# Antibody Variants Against a Gammaproteobacterial DUF503 Domain-Containing Protein

Target sequence: MSDHTFCMTLLIIELLIPHAQSLKDKRSGLRGLKDRIRSRFNASVAEVGYQDKWQRSVLAVSLVSSDKRQLESNVARIRRLCAEATDLEIVSIAQEWL

Starting antibody Fv, numbered sequentially along each chain: VH: QVQLVQSGAEVKKPGASVKVSCKGSGYTSIDHFIHWVRQAPGQRLEWIGEISPRLGYTRYNQKFKGRVTLTVDISASTAYMELSSLRSEDTAVYYCARLDSVIDSLDIWGQGTLVTVSS VL: DVVMTQSPLSLPVTPGEPASISCRSSQSLLDGGGYNLLNWYLQKPGQSPQLLIYGASNRASGVPDRFSGSGSGTDFTLKISRVEAEDVGVYYCMQDFQVPDTFGQGTKVEIK

Every structure and binding effect described here is computed, not measured.

## Heavy-chain S101R

Q: Heavy-chain S101, in CDR-H3, sits against target R80, L81 and E84, hydrogen-bonding to E84 through backbone and side chain. What happens to binding with arginine here?

A: Predicted binding decreases, and the starting design remains the template, our best so far. No reliable pose emerges; arginine may be too large for this spot.

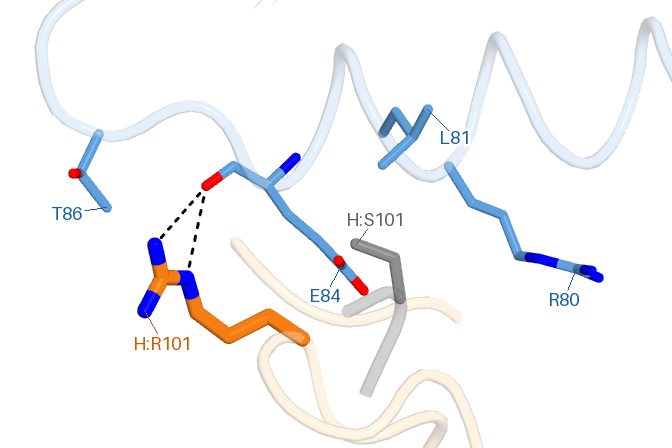
Heavy-chain S101R near target R80, L81, E84 and T86, with the old side chain gray, the new orange and target residues blue. These views use one predicted model apiece and draw its polar contacts as dashes; the discussion ignores those that don't recur across predictions.

## Heavy-chain S101H and D104Q

Q: Heavy-chain S101 bonds to target E84, while heavy-chain D104 forms salt bridges with target R40, R77 and R80. True or false: S101H with D104Q strengthens binding?

A: False; modelled binding weakens, and the template stays. Without a trustworthy pose, added bulk and lost charge are both possible causes.

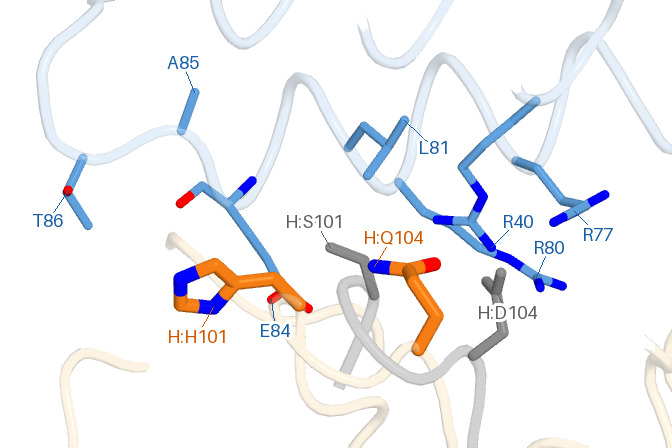
Heavy-chain S101H and D104Q, laid onto the template's pose, near target R40, R77, R80 and E84.

## Heavy-chain D31S and light-chain Q98H

Q: Heavy-chain D31 (CDR-H1) grazes target A83 and E84; light-chain Q98 (CDR-L3) rests on target R69. Weaker or stronger with D31S and Q98H?

A: Far stronger in the prediction, so this candidate becomes the template. The serine skims target A83, E84 and T86, and the histidine meets target Q70. Heavy-chain R54 gains hydrogen bonds to the target backbone at C82, A85 and L88, while heavy-chain D104 loses its bridge to target R80. Removing a negative charge near target E84 may help, but the changes arrive together.

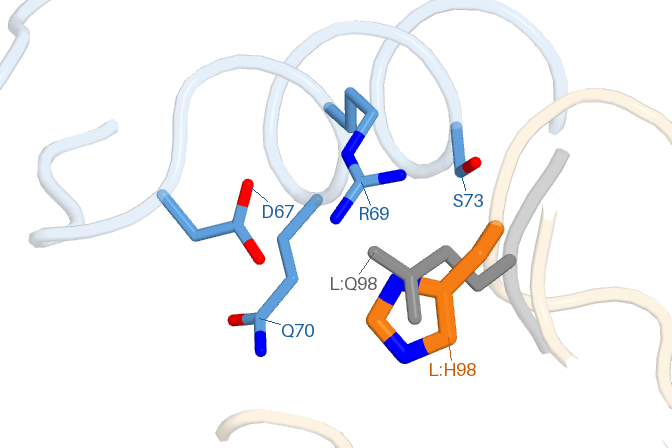
Light-chain Q98H near target R69, Q70 and S73.

## Heavy-chain S31N

Q: Heavy-chain S31 only brushes target A83, E84 and T86. Does S31N make a weaker binder?

A: Yes, weaker by prediction, so serine stays. Asparagine presses against target T86 and heavy-chain L55 reaches target I93, but light-chain H98 leaves target Q70. The larger residue may shift the fit.

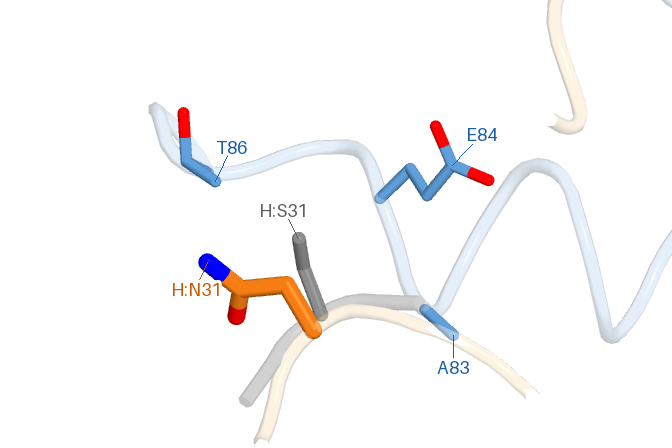
Heavy-chain S31N near target A83, E84 and T86.

## Light-chain G32D and D96A

Q: Light-chain G32 (CDR-L1) grazes target R40 and N42; light-chain D96 (CDR-L3) salt-bridges target R80. What happens with G32D and D96A?

A: Computed binding increases, and both changes join the template. The new aspartate contacts target Q70, bonding through its backbone, while the alanine just brushes target S73. Light-chain G33 loses its bond to target R40, and light-chain H98 its contact with target Q70. The new CDR-L1 contact may outweigh these losses and the missing bridge, though neither change is tested alone.

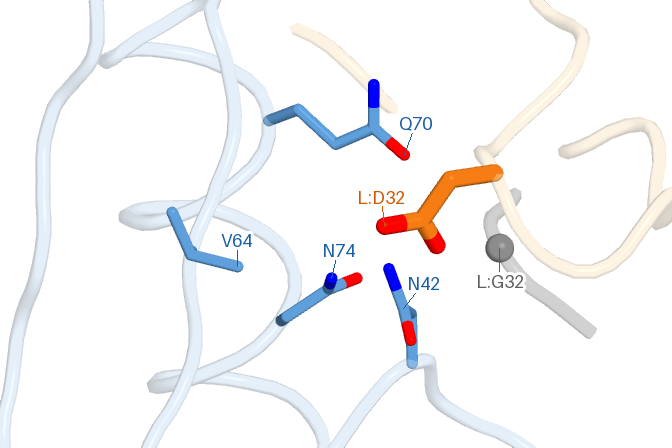
Light-chain G32D near target N42, Q70 and N74.

## Heavy-chain I103Y

Q: Heavy-chain I103 (CDR-H3) has no lasting target contact. True or false: I103Y strengthens binding?

A: False; predicted binding weakens, so isoleucine stays. Tyrosine hardly reaches target R40. Heavy-chain D104 regains its bridge to target R80, but light-chain Q27 loses its bond to target R69, suggesting the ring unsettles contacts elsewhere.

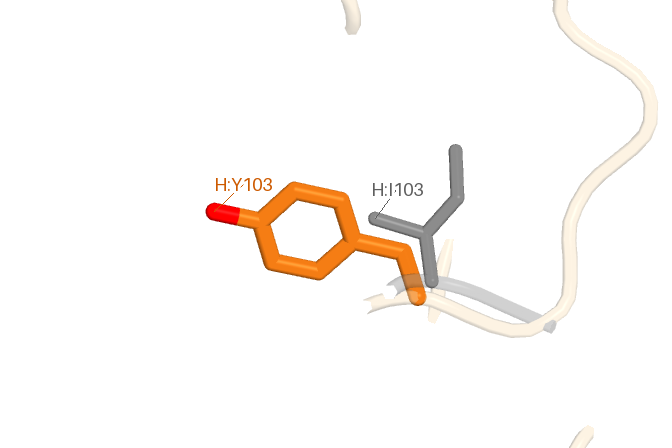
Close-up of heavy-chain I103Y.

## Heavy-chain D104V

Q: Heavy-chain D104 salt-bridges target R40 and R77. Weaker or stronger with D104V?

A: Neither; modelled binding is about the same, and the template stands. Valine grazes target R77 and R80. Light-chain D32 gains a hydrogen bond to target N74, while heavy-chain H32 loses one to target E84. Perhaps the bridges barely repay the cost of stripping water from their charges.

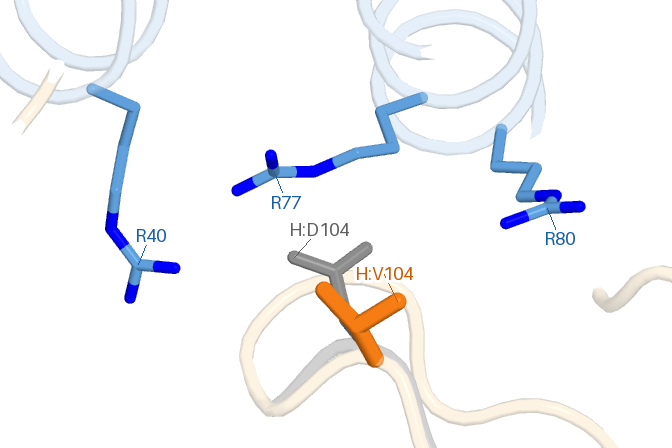
Heavy-chain D104V near target R40, R77 and R80.

## Heavy-chain Y57N and light-chain D31S

Q: Heavy-chain Y57 (CDR-H2) lies against target R79; light-chain D31 (CDR-L1) salt-bridges target R77. Do Y57N and D31S weaken binding?

A: No, predicted binding is essentially unchanged, and neither is kept. Asparagine still contacts target R79, while serine only skims target Q70 and R77. New contacts, heavy-chain R59 with target A76 and light-chain D32 with target N74, may offset the lost bridge.

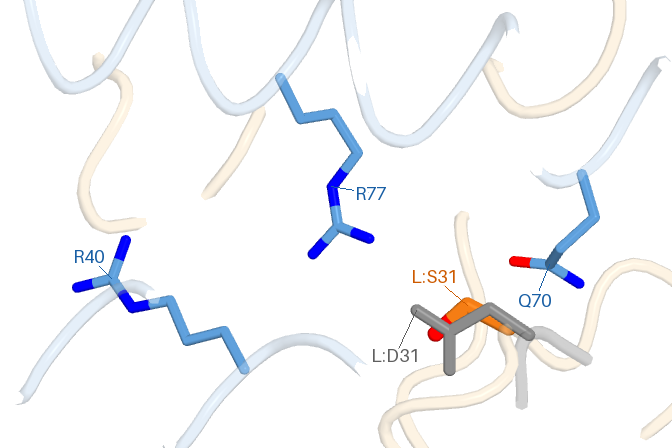
Light-chain D31S near target R40, Q70 and R77.

## Heavy-chain R54Y

Q: Heavy-chain R54 (CDR-H2) hydrogen-bonds to the target backbone at C82, A83, A85 and L88. What happens with R54Y?

A: Computed binding roughly stays put, and the template is retained. Tyrosine merely grazes target I90, heavy-chain L55 leaves target R79 and A83, and heavy-chain V102 loses its backbone bond to target R40. The contacts do not explain this tolerance.

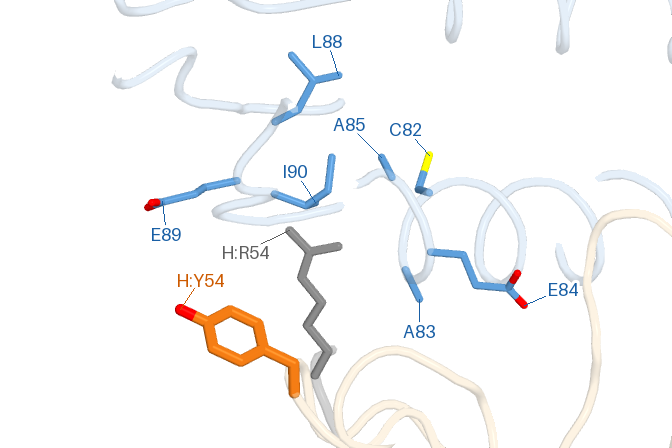
Heavy-chain R54Y near target C82, A83, A85, L88 and I90.

## Heavy-chain D104T

Q: Heavy-chain D104 pairs with target R40 and R77. True or false: D104T strengthens binding?

A: False; expected binding hardly moves, so aspartate stays. Threonine rests on target R77, and light-chain D32 bonds to target N74. As with valine, the charge appears dispensable.

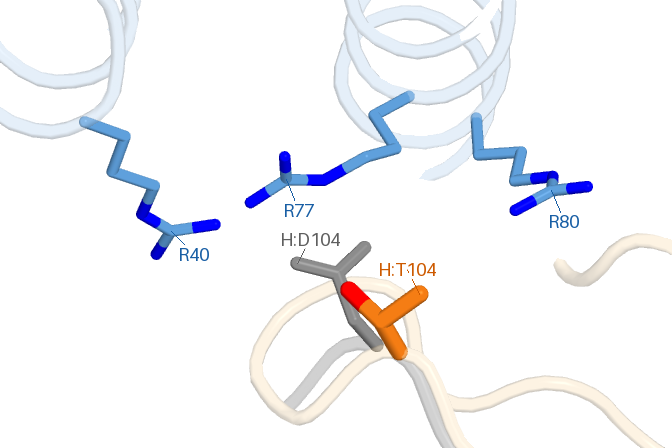
Heavy-chain D104T near target R40, R77 and R80.

## Heavy-chain F33L and Y57G

Q: Heavy-chain F33 (CDR-H1) covers target R79, R80 and A83; heavy-chain Y57 also meets target R79. Weaker or stronger with F33L and Y57G?

A: Far weaker by prediction, and the candidate is dropped. No dependable pose emerges. Aromatic rings stack well against arginines, so losing both plausibly removes important packing, though their shares are unknown.

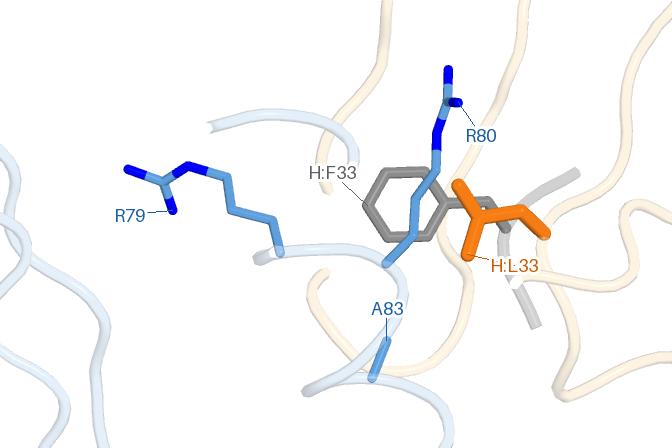
Heavy-chain F33L near target R79, R80 and A83.

## Light-chain H98Q

Q: Light-chain H98 now rests on target R69. Does restoring glutamine make a weaker binder?

A: No, a stronger one in the prediction, and it becomes the template. Glutamine keeps that contact, and light-chain D32 gains a hydrogen bond to target N74. That bond also appears in candidates that do not improve, so it is at most a partial explanation.

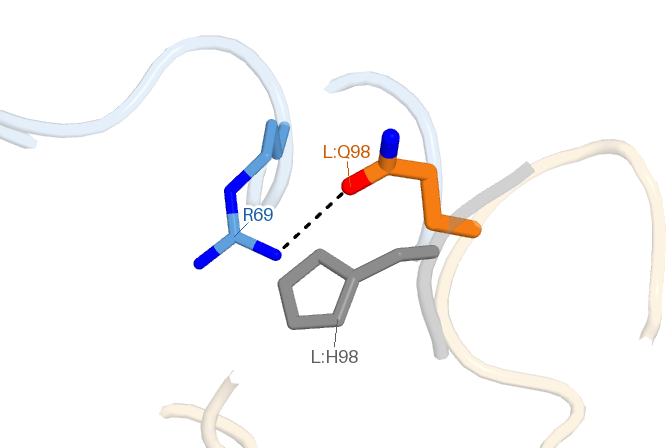
Light-chain H98Q near target R69.

## Heavy-chain S31D and S101L

Q: Heavy-chain S31 brushes target A83, E84 and T86; heavy-chain S101 hydrogen-bonds to target R40 and E84. What happens with S31D and S101L?

A: Predicted binding falls sharply, and both serines stay. The pose is uncertain. Aspartate may repel target E84, and leucine's bulkier side chain cannot hydrogen-bond; either could contribute.

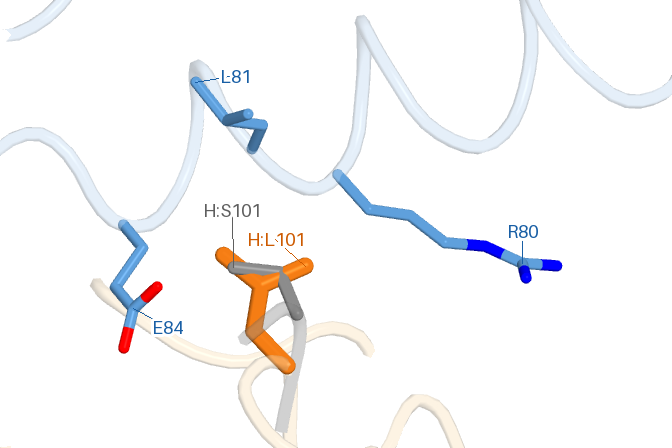
Heavy-chain S101L near target R80, L81 and E84.

## Light-chain D31Y

Q: Light-chain D31 salt-bridges target R77. True or false: D31Y strengthens binding?

A: False; modelled binding gets much weaker, so the template holds. Tyrosine contacts target R40 and F41 and bonds to target N74. Light-chain D1 and V99 gain bonds to target R69 and S73, but light-chain Q27 and D32 lose theirs to target R69 and Q70. Since serine is tolerated here in a paired change, bulk seems a likelier cause than lost charge.

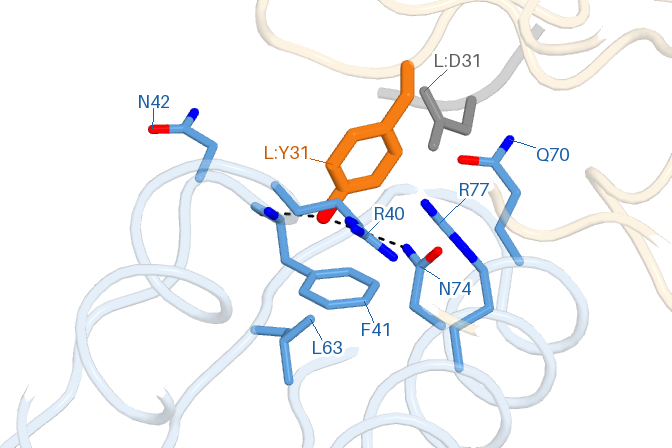
Light-chain D31Y near target R40, F41, N74 and R77.

## Heavy-chain S31P and light-chain Q98D

Q: Heavy-chain S31 skims target A83, E84 and T86; light-chain Q98 contacts target R69. Weaker or stronger with S31P and Q98D?

A: Neither, as computed, and the template is unchanged. Proline settles against target T86. Aspartate salt-bridges target R69 but approaches target E72, so attraction and repulsion may cancel.

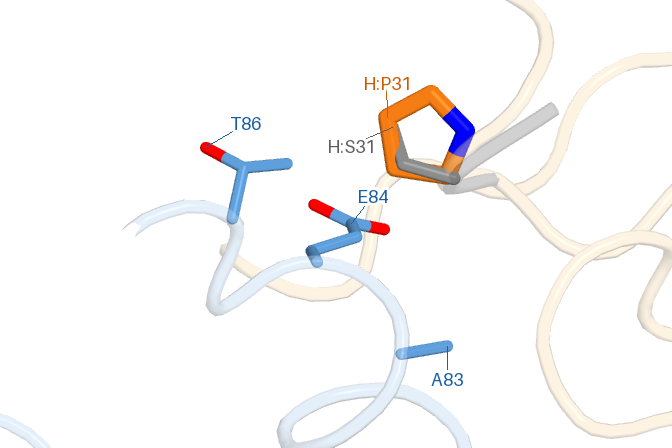
Heavy-chain S31P near target A83, E84 and T86.

## Heavy-chain S101P and light-chain D31A

Q: Heavy-chain S101 bonds to target R40 and E84; light-chain D31 pairs with target R77. Do S101P and D31A weaken binding?

A: Yes, predicted binding is far weaker, and neither is kept. Proline fits against target R80, L81 and E84 and keeps the backbone bond to R40, but has no amide hydrogen or hydroxyl to offer E84. Alanine only grazes target Q70 and R77. The lost hydrogen bonds probably matter, though the lost bridge may contribute.

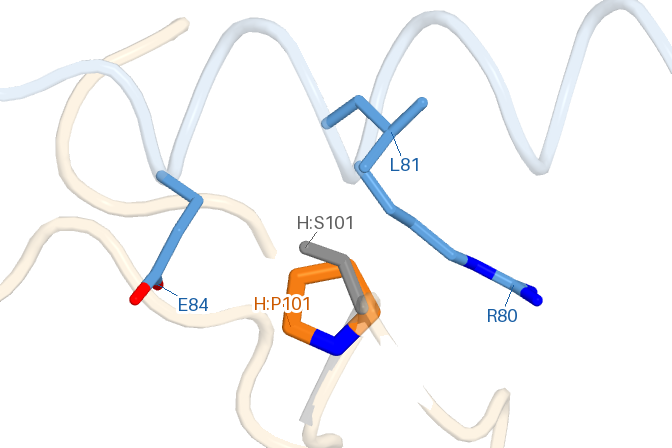
Heavy-chain S101P near target R80, L81 and E84.

## Heavy-chain R59Q and light-chain S28D

Q: Heavy-chain R59 (CDR-H2) sits near the like-charged target R80; light-chain S28 (CDR-L1) brushes target R69. What happens with R59Q and S28D?

A: Expected binding stays about level, and the template remains. Neither new residue holds a target contact, so any relief from repulsion seems to bring little net gain.

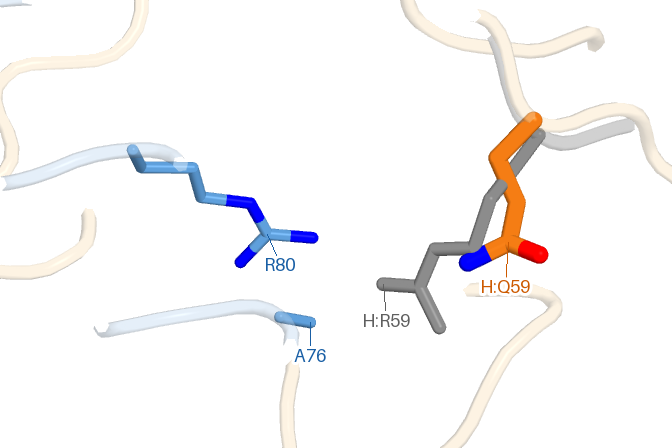
Heavy-chain R59Q near target A76 and R80.

## What this target wants

The best design carries heavy-chain D31S with light-chain G32D and D96A, and is predicted to bind far better than the start, with a confidently modelled interface.

Final sequence: VH: QVQLVQSGAEVKKPGASVKVSCKGSGYTSISHFIHWVRQAPGQRLEWIGEISPRLGYTRYNQKFKGRVTLTVDISASTAYMELSSLRSEDTAVYYCARLDSVIDSLDIWGQGTLVTVSS VL: DVVMTQSPLSLPVTPGEPASISCRSSQSLLDDGGYNLLNWYLQKPGQSPQLLIYGASNRASGVPDRFSGSGSGTDFTLKISRVEAEDVGVYYCMQAFQVPDTFGQGTKVEIK

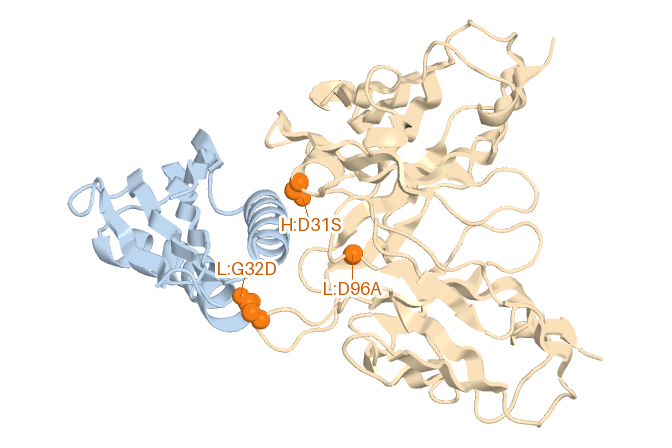
The final complex, target pale blue and binder pale orange, with side chains that differ from the start as orange spheres.

On this arginine-rich, largely helical surface, the predictions favor a small hydrogen-bond donor at heavy-chain 101, facing target E84, and aromatic packing on target R79 and R80 from the heavy-chain F33 and Y57 pair, although position 57 accepts asparagine in a paired change. Heavy-chain E50 also bridges target R80 but goes untested.

They also favor serine over asparagine, and probably aspartate, at heavy-chain 31; light-chain D32, facing target Q70 and N74, together with light-chain A96; and glutamine over histidine at light-chain 98. Charge matching alone is a poor guide, since heavy-chain R54 and D104 are each replaceable at little predicted cost. The predictions argue against tyrosine at light-chain 31 or heavy-chain 103, removing both aromatic rings together, and replacing heavy-chain S101.